The target is a nucleotidyltransferase domain-containing protein from Hyphomicrobiales, and the binder is a 119-residue nanobody.

Target sequence: MRNLSREKLLAELRALRPELEREGVSHLGLFGSRARGDNRQDSDIDLLMDLSPGESLSLLDIIGIGHRVEDRVGLPTHIVLRRSAPERFLTRTAPDEVSVF

Starting nanobody: EVQLVESGGGLVQAGGSLRLSCAASGFTSDDYIDYWYRQAPGKQRVVVASIYRDGSTSYSNSVKGRFTISRDNAKNTVYLQMNSLKPEDTAVYYCARFVIDGFIFSSHWGQGTQVTVSS

Co-folded model of the target and the binder:
Amino acid sequence: MRNLSREKLLAELRALRPELEREGVSHLGLFGSRARGDNRQDSDIDLLMDLSPGESLSLLDIIGIGHRVEDRVGLPTHIVLRRSAPERFLTRTAPDEVSVF
Amino acid sequence: EVQLVESGGGLVQAGGSLRLSCAASGFTSDDYIDYWYRQAPGKQRVVVASIYRDGSTSYSNSVKGRFTISRDNAKNTVYLQMNSLKPEDTAVYYCARFVIDGFIFSSHWGQGTQVTVSS
Repeated sequence: MRNLSREKLLAELRALRPELEREGVSHLGLFGSRARGDNRQDSDIDLLMDLSPGESLSLLDIIGIGHRVEDRVGLPTHIVLRRSAPERFLTRTAPDEVSVF
Repeated sequence: EVQLVESGGGLVQAGGSLRLSCAASGFTSDDYIDYWYRQAPGKQRVVVASIYRDGSTSYSNSVKGRFTISRDNAKNTVYLQMNSLKPEDTAVYYCARFVIDGFIFSSHWGQGTQVTVSS
């Protein structure tokens, strides 16, 4: 049973910081229903991800990051690369975003 | 509304075979990778087989040569043929789809189907 509060979710995600920083992730934000607190128990994990300057990740790297998060929290993960997202998407999500690291 | 629905799990004797099916619906992107994961009691989920857009496949060492992933695009269905089953293969098997939709990379999981291999 996925009885995961927002504070527990943030703690689990923060525990991944050293691993994700080694992969080139410079910032991670939580958005969507889990950041707002209006999620269901089975709601996905929505993440906004920044890469260190000059870093690029392959598709396999992004899948691997998603897999690590999913293994830790047991829920499907959606990843948005901030540098690739259109401005209107970022404007819509900015009020909800909660910094993970 | 997207869905992945697994079927075909059950109880089977060691050395036996099962074929799992995963029916996909509601997906609008044709840019995706399909996977089968399994999770044994008390263990983390592990990828056992993947099938890419171009039809290429990959397998974990523990199932290589025994399991075959395939896809029927006309039926939007992914299969896992499991042969020479061992008690160690006992787990809940999940179908998963990783969708690339512009700047969004999304993982979707089915509800899982139990596979139990008795010795």

The site on the target combines a helical face, hydrophobic at Leu59, Leu60, Ile62 and Ile63 and polar at His67, Glu70 and Asp71, with a strand running from Thr77 to Leu81 and a patch around Pro86. The nanobody starts with CDR3 paired along that strand, while CDR1, framework and further CDR3 residues cover the helix. Numbering is sequential along each chain and follows no antibody scheme. All structures and outcomes here are computed, and none is measured.

## Candidate 1: phenylalanine 103 to proline

The binder's Phe103, in CDR3, lies against the target's Val80, Ser84, Ala85, Pro86 and Phe89. If I had to sum up the prediction for proline in a word, it'd be worse. The variant cannot be placed reliably, perhaps because proline restricts the loop's backbone.

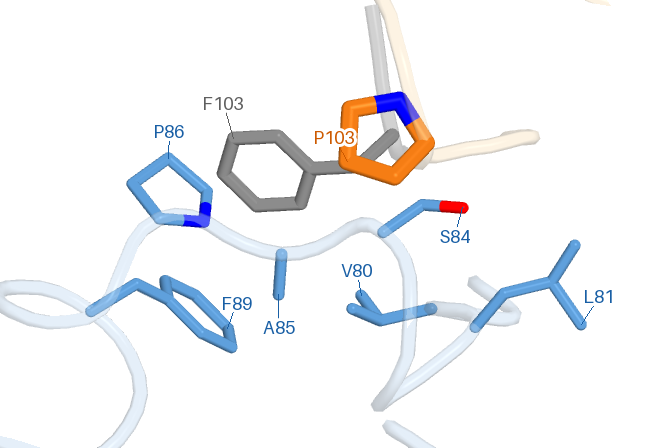
Phenylalanine 103 to proline, with the old side chain in gray, the new one in orange and target residues, including Val80, Pro86 and Phe89, in blue. In every panel, a dashed line is a polar contact in that particular model; the text follows the consensus of the predictions, so the two can differ.

## Candidate 2: serine 107 to threonine

Ser107, in CDR3, hydrogen bonds to the target's Glu70 and pairs its backbone with that of Thr77. Threonine is predicted to leave the binder holding the target less tightly. No dependable pose emerges. The hydroxyl survives, so the added methyl may crowd the strand pairing.

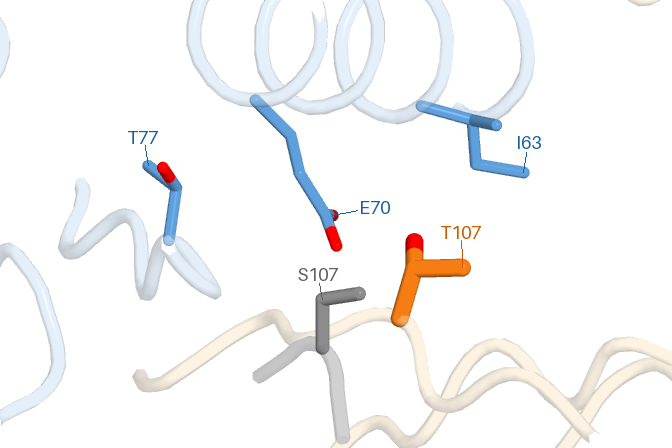
Serine 107 to threonine, beside the target's Ile63, Glu70 and Thr77.

## Candidate 3: phenylalanine 103 to tryptophan

This edit enlarges the ring resting on the target's Val80, Pro86 and Phe89. The variant's predicted affinity sinks far below the running best. Its contacts are uncertain, but I suspect the double ring is too bulky for this patch.

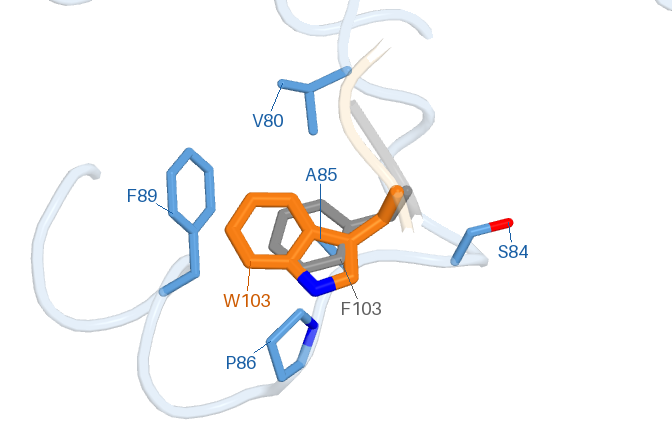
Phenylalanine 103 to tryptophan, near the target's Val80, Pro86 and Phe89.

## Candidate 4: phenylalanine 103 to valine

Here the same ring gives way to a small, branched hydrophobe. In a word, the computed effect is neutral, and the starting design stays the running best. Valine keeps the target's Val80, Ala85 and Pro86 but loses Ser84 and Phe89, while the binder's Ile104 picks up the target's His78. An aromatic ring seems dispensable here.

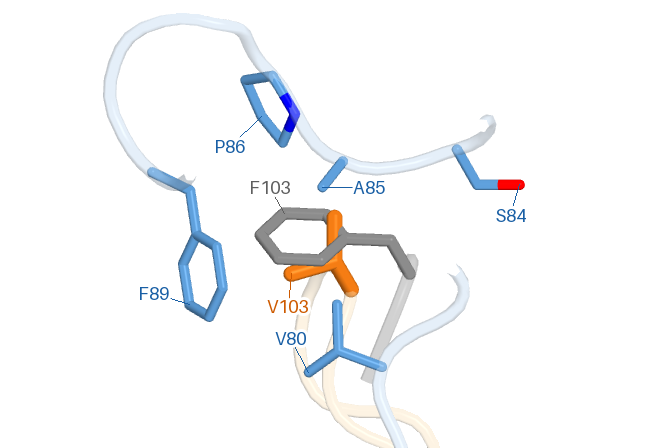
Phenylalanine 103 to valine, near the target's Val80, Ala85 and Pro86.

## Candidate 5: serine 107 to aspartate

An acid replaces the serine that bonds to the target's Glu70 and Thr77. The model has this edit leaving the binder much less tightly bound. There is no trustworthy pose to inspect, though repulsion from Glu70 is a plausible cause.

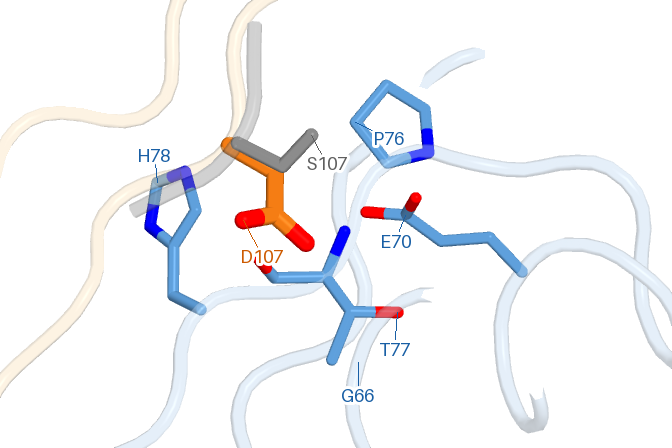
Serine 107 to aspartate, overlaid on the earlier design's pose, with the target's Glu70, Thr77 and His78.

## Candidate 6: phenylalanine 98 to threonine

Phe98, in CDR3, covers Leu59 and Ile63 on the target's helix. The threonine variant's computed affinity falls far below the running best. Its placement is unresolved, but a short polar side chain probably leaves that hydrophobic surface poorly covered.

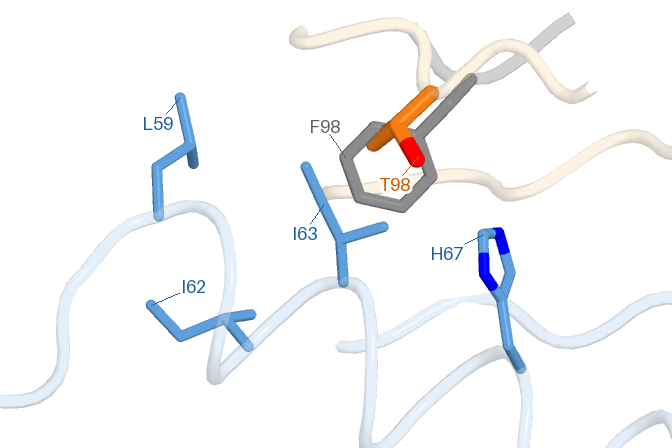
Phenylalanine 98 to threonine, facing the target's Leu59, Ile62 and Ile63.

## Candidate 7: isoleucine 33 to leucine

Ile33, in CDR1, touches the target's Leu59. My one-word summary of the prediction for leucine is better, and the edit is carried forward. Leu33 still meets Leu59, while the binder's Ile104 gains the target's His78 and the binder's Phe105 lets go of Leu59. Moving the side chain's branch point may let the interface settle more comfortably.

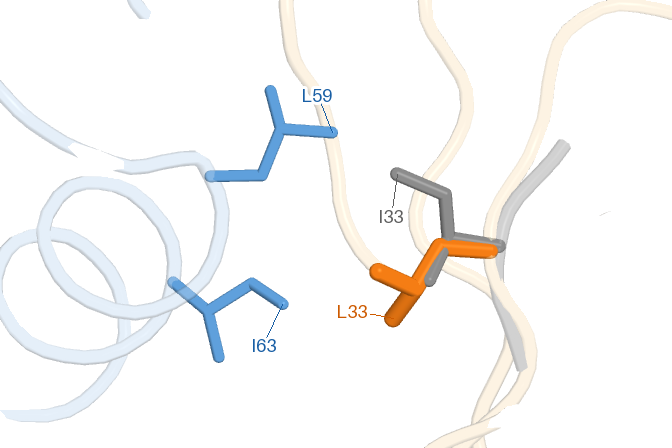
Isoleucine 33 to leucine, with the old binder overlaid on the new pose beside the target's Leu59 and Ile63.

## Candidate 8: tyrosine 32 to leucine

Tyr32, next door in CDR1, has no consistent contact with the target. Leucine is expected to make the binder grip more tightly, and it joins Leu33 in the running best. Both Leu32 and CDR2's Tyr52 now reach the target's Leu59, although the binder's Ile100 leaves it and Phe103 loses the target's Ser84. The gain probably comes from a snugger hydrophobic cluster around Leu59.

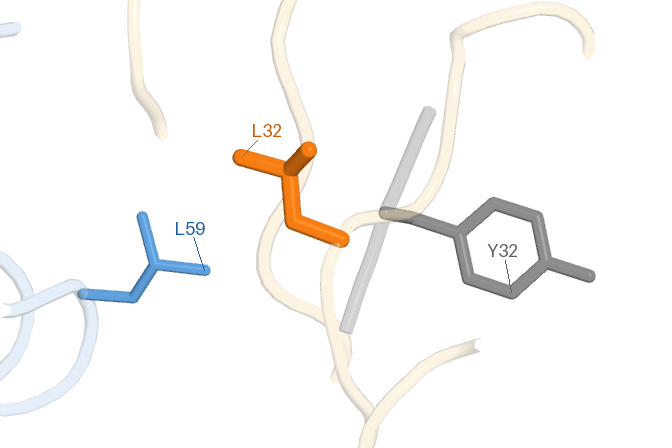
Tyrosine 32 to leucine, with the target's Leu59.

## Candidate 9: tyrosine 35 to phenylalanine

In the running best, CDR1's Tyr35 lies against the target's Ile63 and His67 and hydrogen bonds to the histidine. The phenylalanine variant's predicted affinity drops far below that design's. No reliable pose results, but only the hydroxyl is removed, which suggests that its hydrogen bond matters.

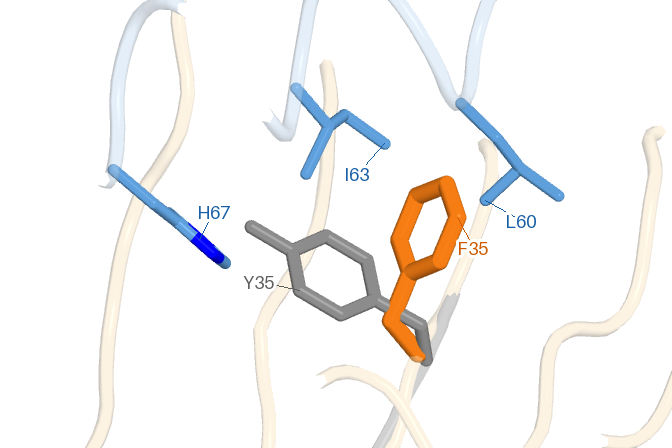
Tyrosine 35 to phenylalanine, overlaid on the earlier design's pose, with the target's Leu60, Ile63 and His67.

## Candidate 10: leucine 33 to glutamate

The binder's Leu33 now contacts both Leu59 and Ile63 of the target. Put briefly, the prediction for glutamate is far worse. The binding geometry is uncertain, and the likely trouble is the cost of burying a charge against hydrocarbon.

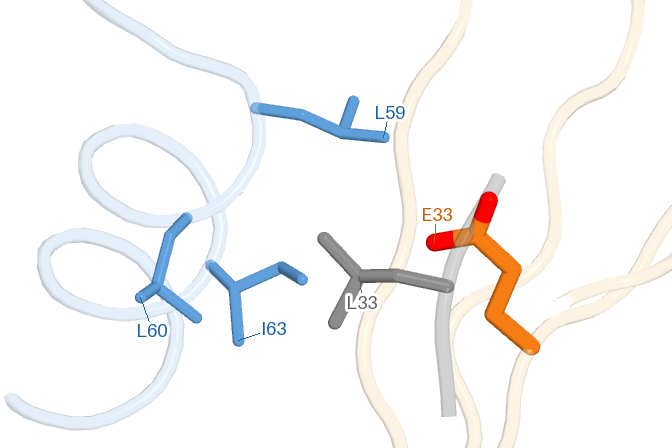
Leucine 33 to glutamate, near the target's Leu59, Leu60 and Ile63.

## Candidate 11: tyrosine 35 to valine

This edit removes both the ring and the hydroxyl that engage the target's Ile63 and His67. It leaves the binder with a much weaker predicted hold. Val35 only grazes the target's Leu60. Despite some new contacts elsewhere, the binder's Leu32 loses the target's Leu59, and framework Arg45 loses its salt bridge to the target's Glu70. Valine seems too short to stand in for tyrosine.

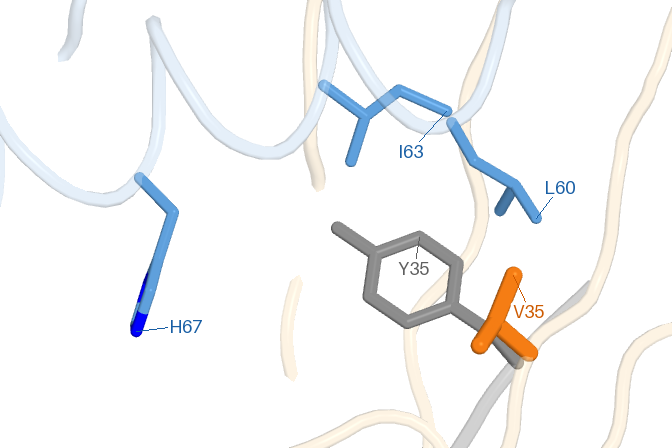
Tyrosine 35 to valine, with the target's Leu60, Ile63 and His67.

## Candidate 12: leucine 33 to glycine

Glycine deletes the side chain resting on the target's Leu59 and Ile63. This variant's modelled affinity sinks below the running best. Gly33 makes no lasting contact and the pose shifts: the binder's Tyr35 leaves Ile63 and moves its hydrogen bond from the target's His67 to Glu70, while the binder's Tyr52 reaches the target's Leu60 and Ile63. That rearrangement may partly compensate for the missing leucine.

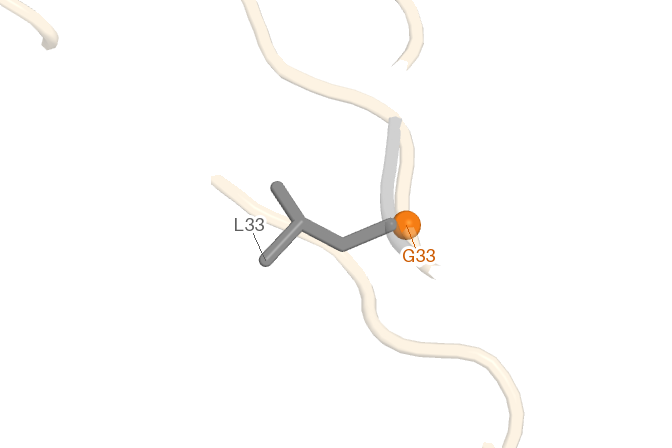
Leucine 33 to glycine, with the old binder overlaid on the new pose and no target residue near enough to draw.

## Candidate 13: tyrosine 35 to glycine

Now the side chain meeting the target's Ile63 and His67 goes entirely. I'd sum up the computed result as far worse. Gly35 does not engage the target, the binder's Leu32 and Tyr52 come off the target's Leu59, and Arg45's salt bridge to the target's Glu70 breaks. New contacts from the binder's Phe105, Ser107 and Trp109 apparently cannot make up for this.

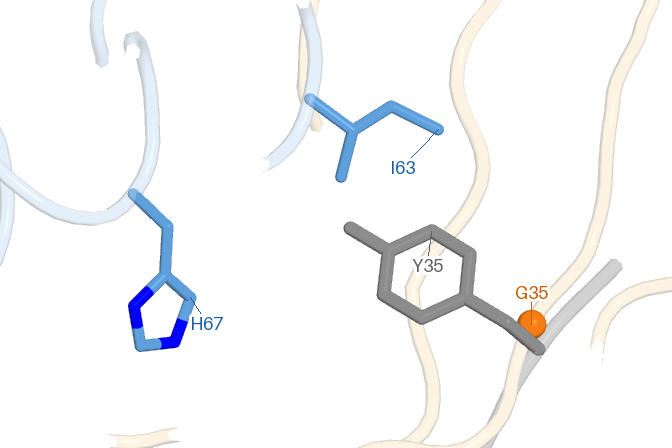
Tyrosine 35 to glycine, with the target's Ile63 and His67.

## Candidate 14: leucine 33 to asparagine

A polar amide of similar size replaces the leucine on the target's Leu59 and Ile63. The binder is predicted to hold on far less tightly. Without a settled pose I can only infer that the amide gives up water and finds no hydrogen bonding partner in return.

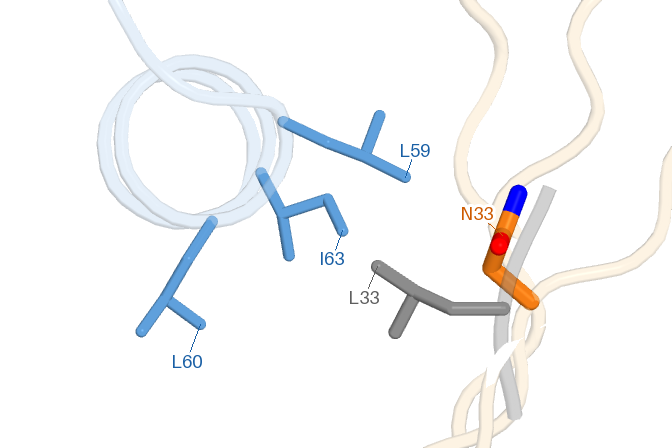
Leucine 33 to asparagine, near the target's Leu59, Leu60 and Ile63.

## Candidate 15: phenylalanine 98 to aspartate

In the running best, Phe98 sits against the target's Leu59, Ile62 and Ile63. With aspartate, expected affinity falls a long way. The model cannot place this variant with confidence, and the edit probably pays both for lost packing and for putting a charge in a hydrophobic spot.

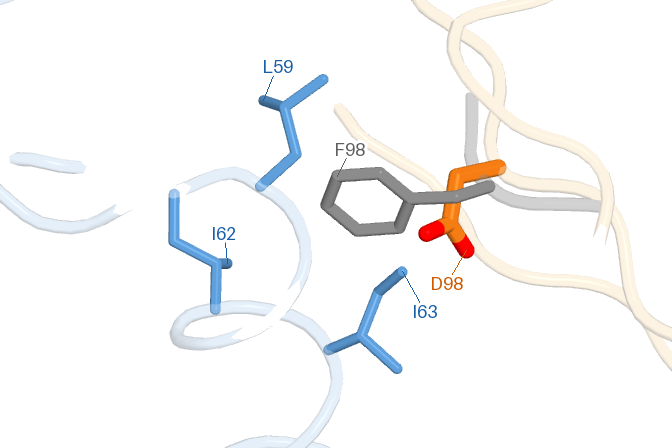
Phenylalanine 98 to aspartate, overlaid on the earlier design's pose, with the target's Leu59, Ile62 and Ile63.

## Candidate 16: serine 58 to methionine

Ser58, in the binder's CDR2, just brushes the target's Leu60. The word for methionine's predicted effect is neutral, so the edit is not kept. Met58 does make fuller contact with Leu60, but the added contact brings no evident benefit.

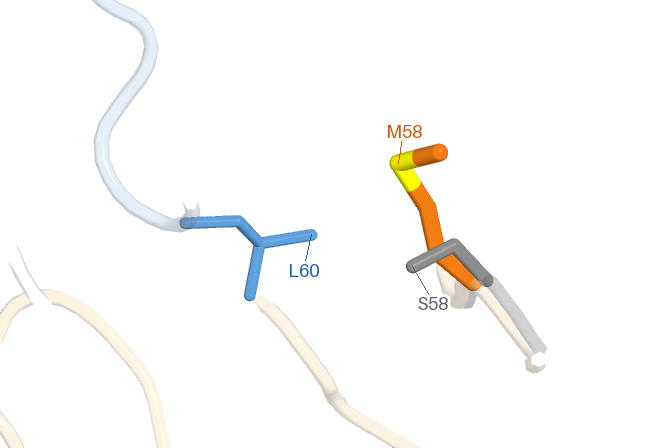
Serine 58 to methionine, beside the target's Leu60.

## Candidate 17: phenylalanine 98 to tyrosine

This edit adds a hydroxyl to the ring covering the target's Leu59, Ile62 and Ile63. In the model, it leaves the binder attached much more weakly. Tyr98 retains only Ile63, although the binder's Phe105 gains Leu59 and its Ser107 bonds to the target's Glu70. The hydroxyl probably fits poorly among these hydrophobes and displaces the ring.

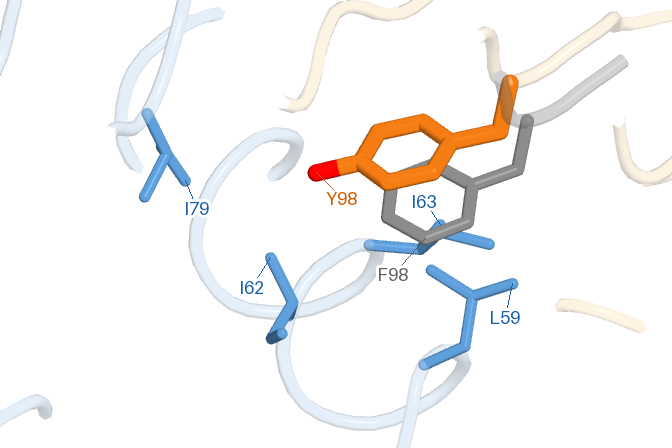
Phenylalanine 98 to tyrosine, with the target's Leu59, Ile62, Ile63 and Ile79.

## Candidate 18: phenylalanine 98 to methionine

A flexible hydrophobe replaces the ring on the target's Leu59, Ile62 and Ile63. The variant's predicted affinity ends up below the running best. Met98 touches the same residues and the binder's Phe105 gains Leu59, so the contacts don't explain the drop. A rigid ring may simply fill the space better.

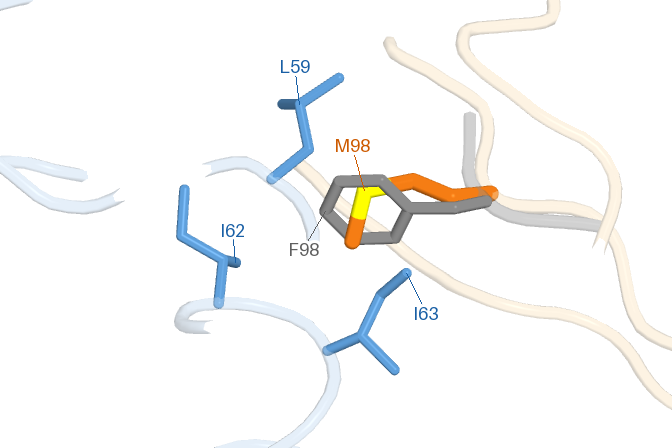
Phenylalanine 98 to methionine, facing the target's Leu59, Ile62 and Ile63.

## What this target wants

The best design overall carries tyrosine 32 to leucine and isoleucine 33 to leucine. It is predicted to be far better than the start, with a confidently modelled interface.

Final nanobody: EVQLVESGGGLVQAGGSLRLSCAASGFTSDDLLDYWYRQAPGKQRVVVASIYRDGSTSYSNSVKGRFTISRDNAKNTVYLQMNSLKPEDTAVYYCARFVIDGFIFSSHWGQGTQVTVSS

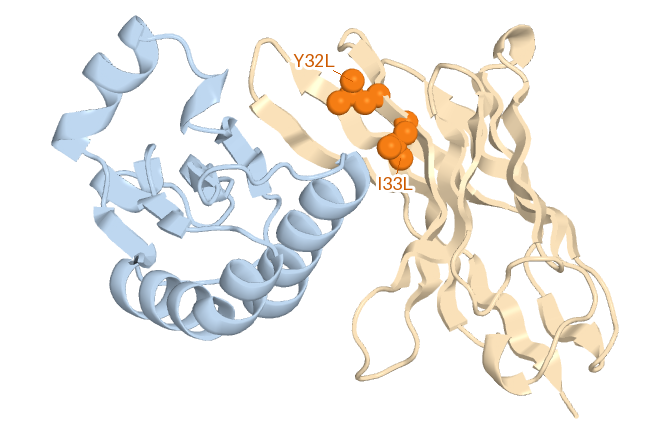
The final complex, with the target in pale blue, the binder in pale orange and the edited Leu32 and Leu33 side chains as orange spheres.

The predictions favor a closely fitted hydrophobic cover for the target's Leu59, Ile62 and Ile63, supplied by leucines at binder positions 32 and 33 and phenylalanine at 98. Avoid polar or charged side chains at 33 and 98, and glycine at 33. Shape seems to count too, since even methionine falls short at 98. At binder position 35 they favor tyrosine, whose ring meets the helix while its hydroxyl can bond to the target's His67.

Along CDR3, the binder's Phe105 pairs its backbone with the target's Ile79, and in the framework Arg45 forms salt bridges with the target's Glu70 and Asp71, though neither position is tested by an edit. Serine is preferred to threonine or aspartate at binder position 107, at least in the starting design. Position 103 accepts phenylalanine or valine, so the predictions point to a moderately sized hydrophobe there, and away from proline or tryptophan.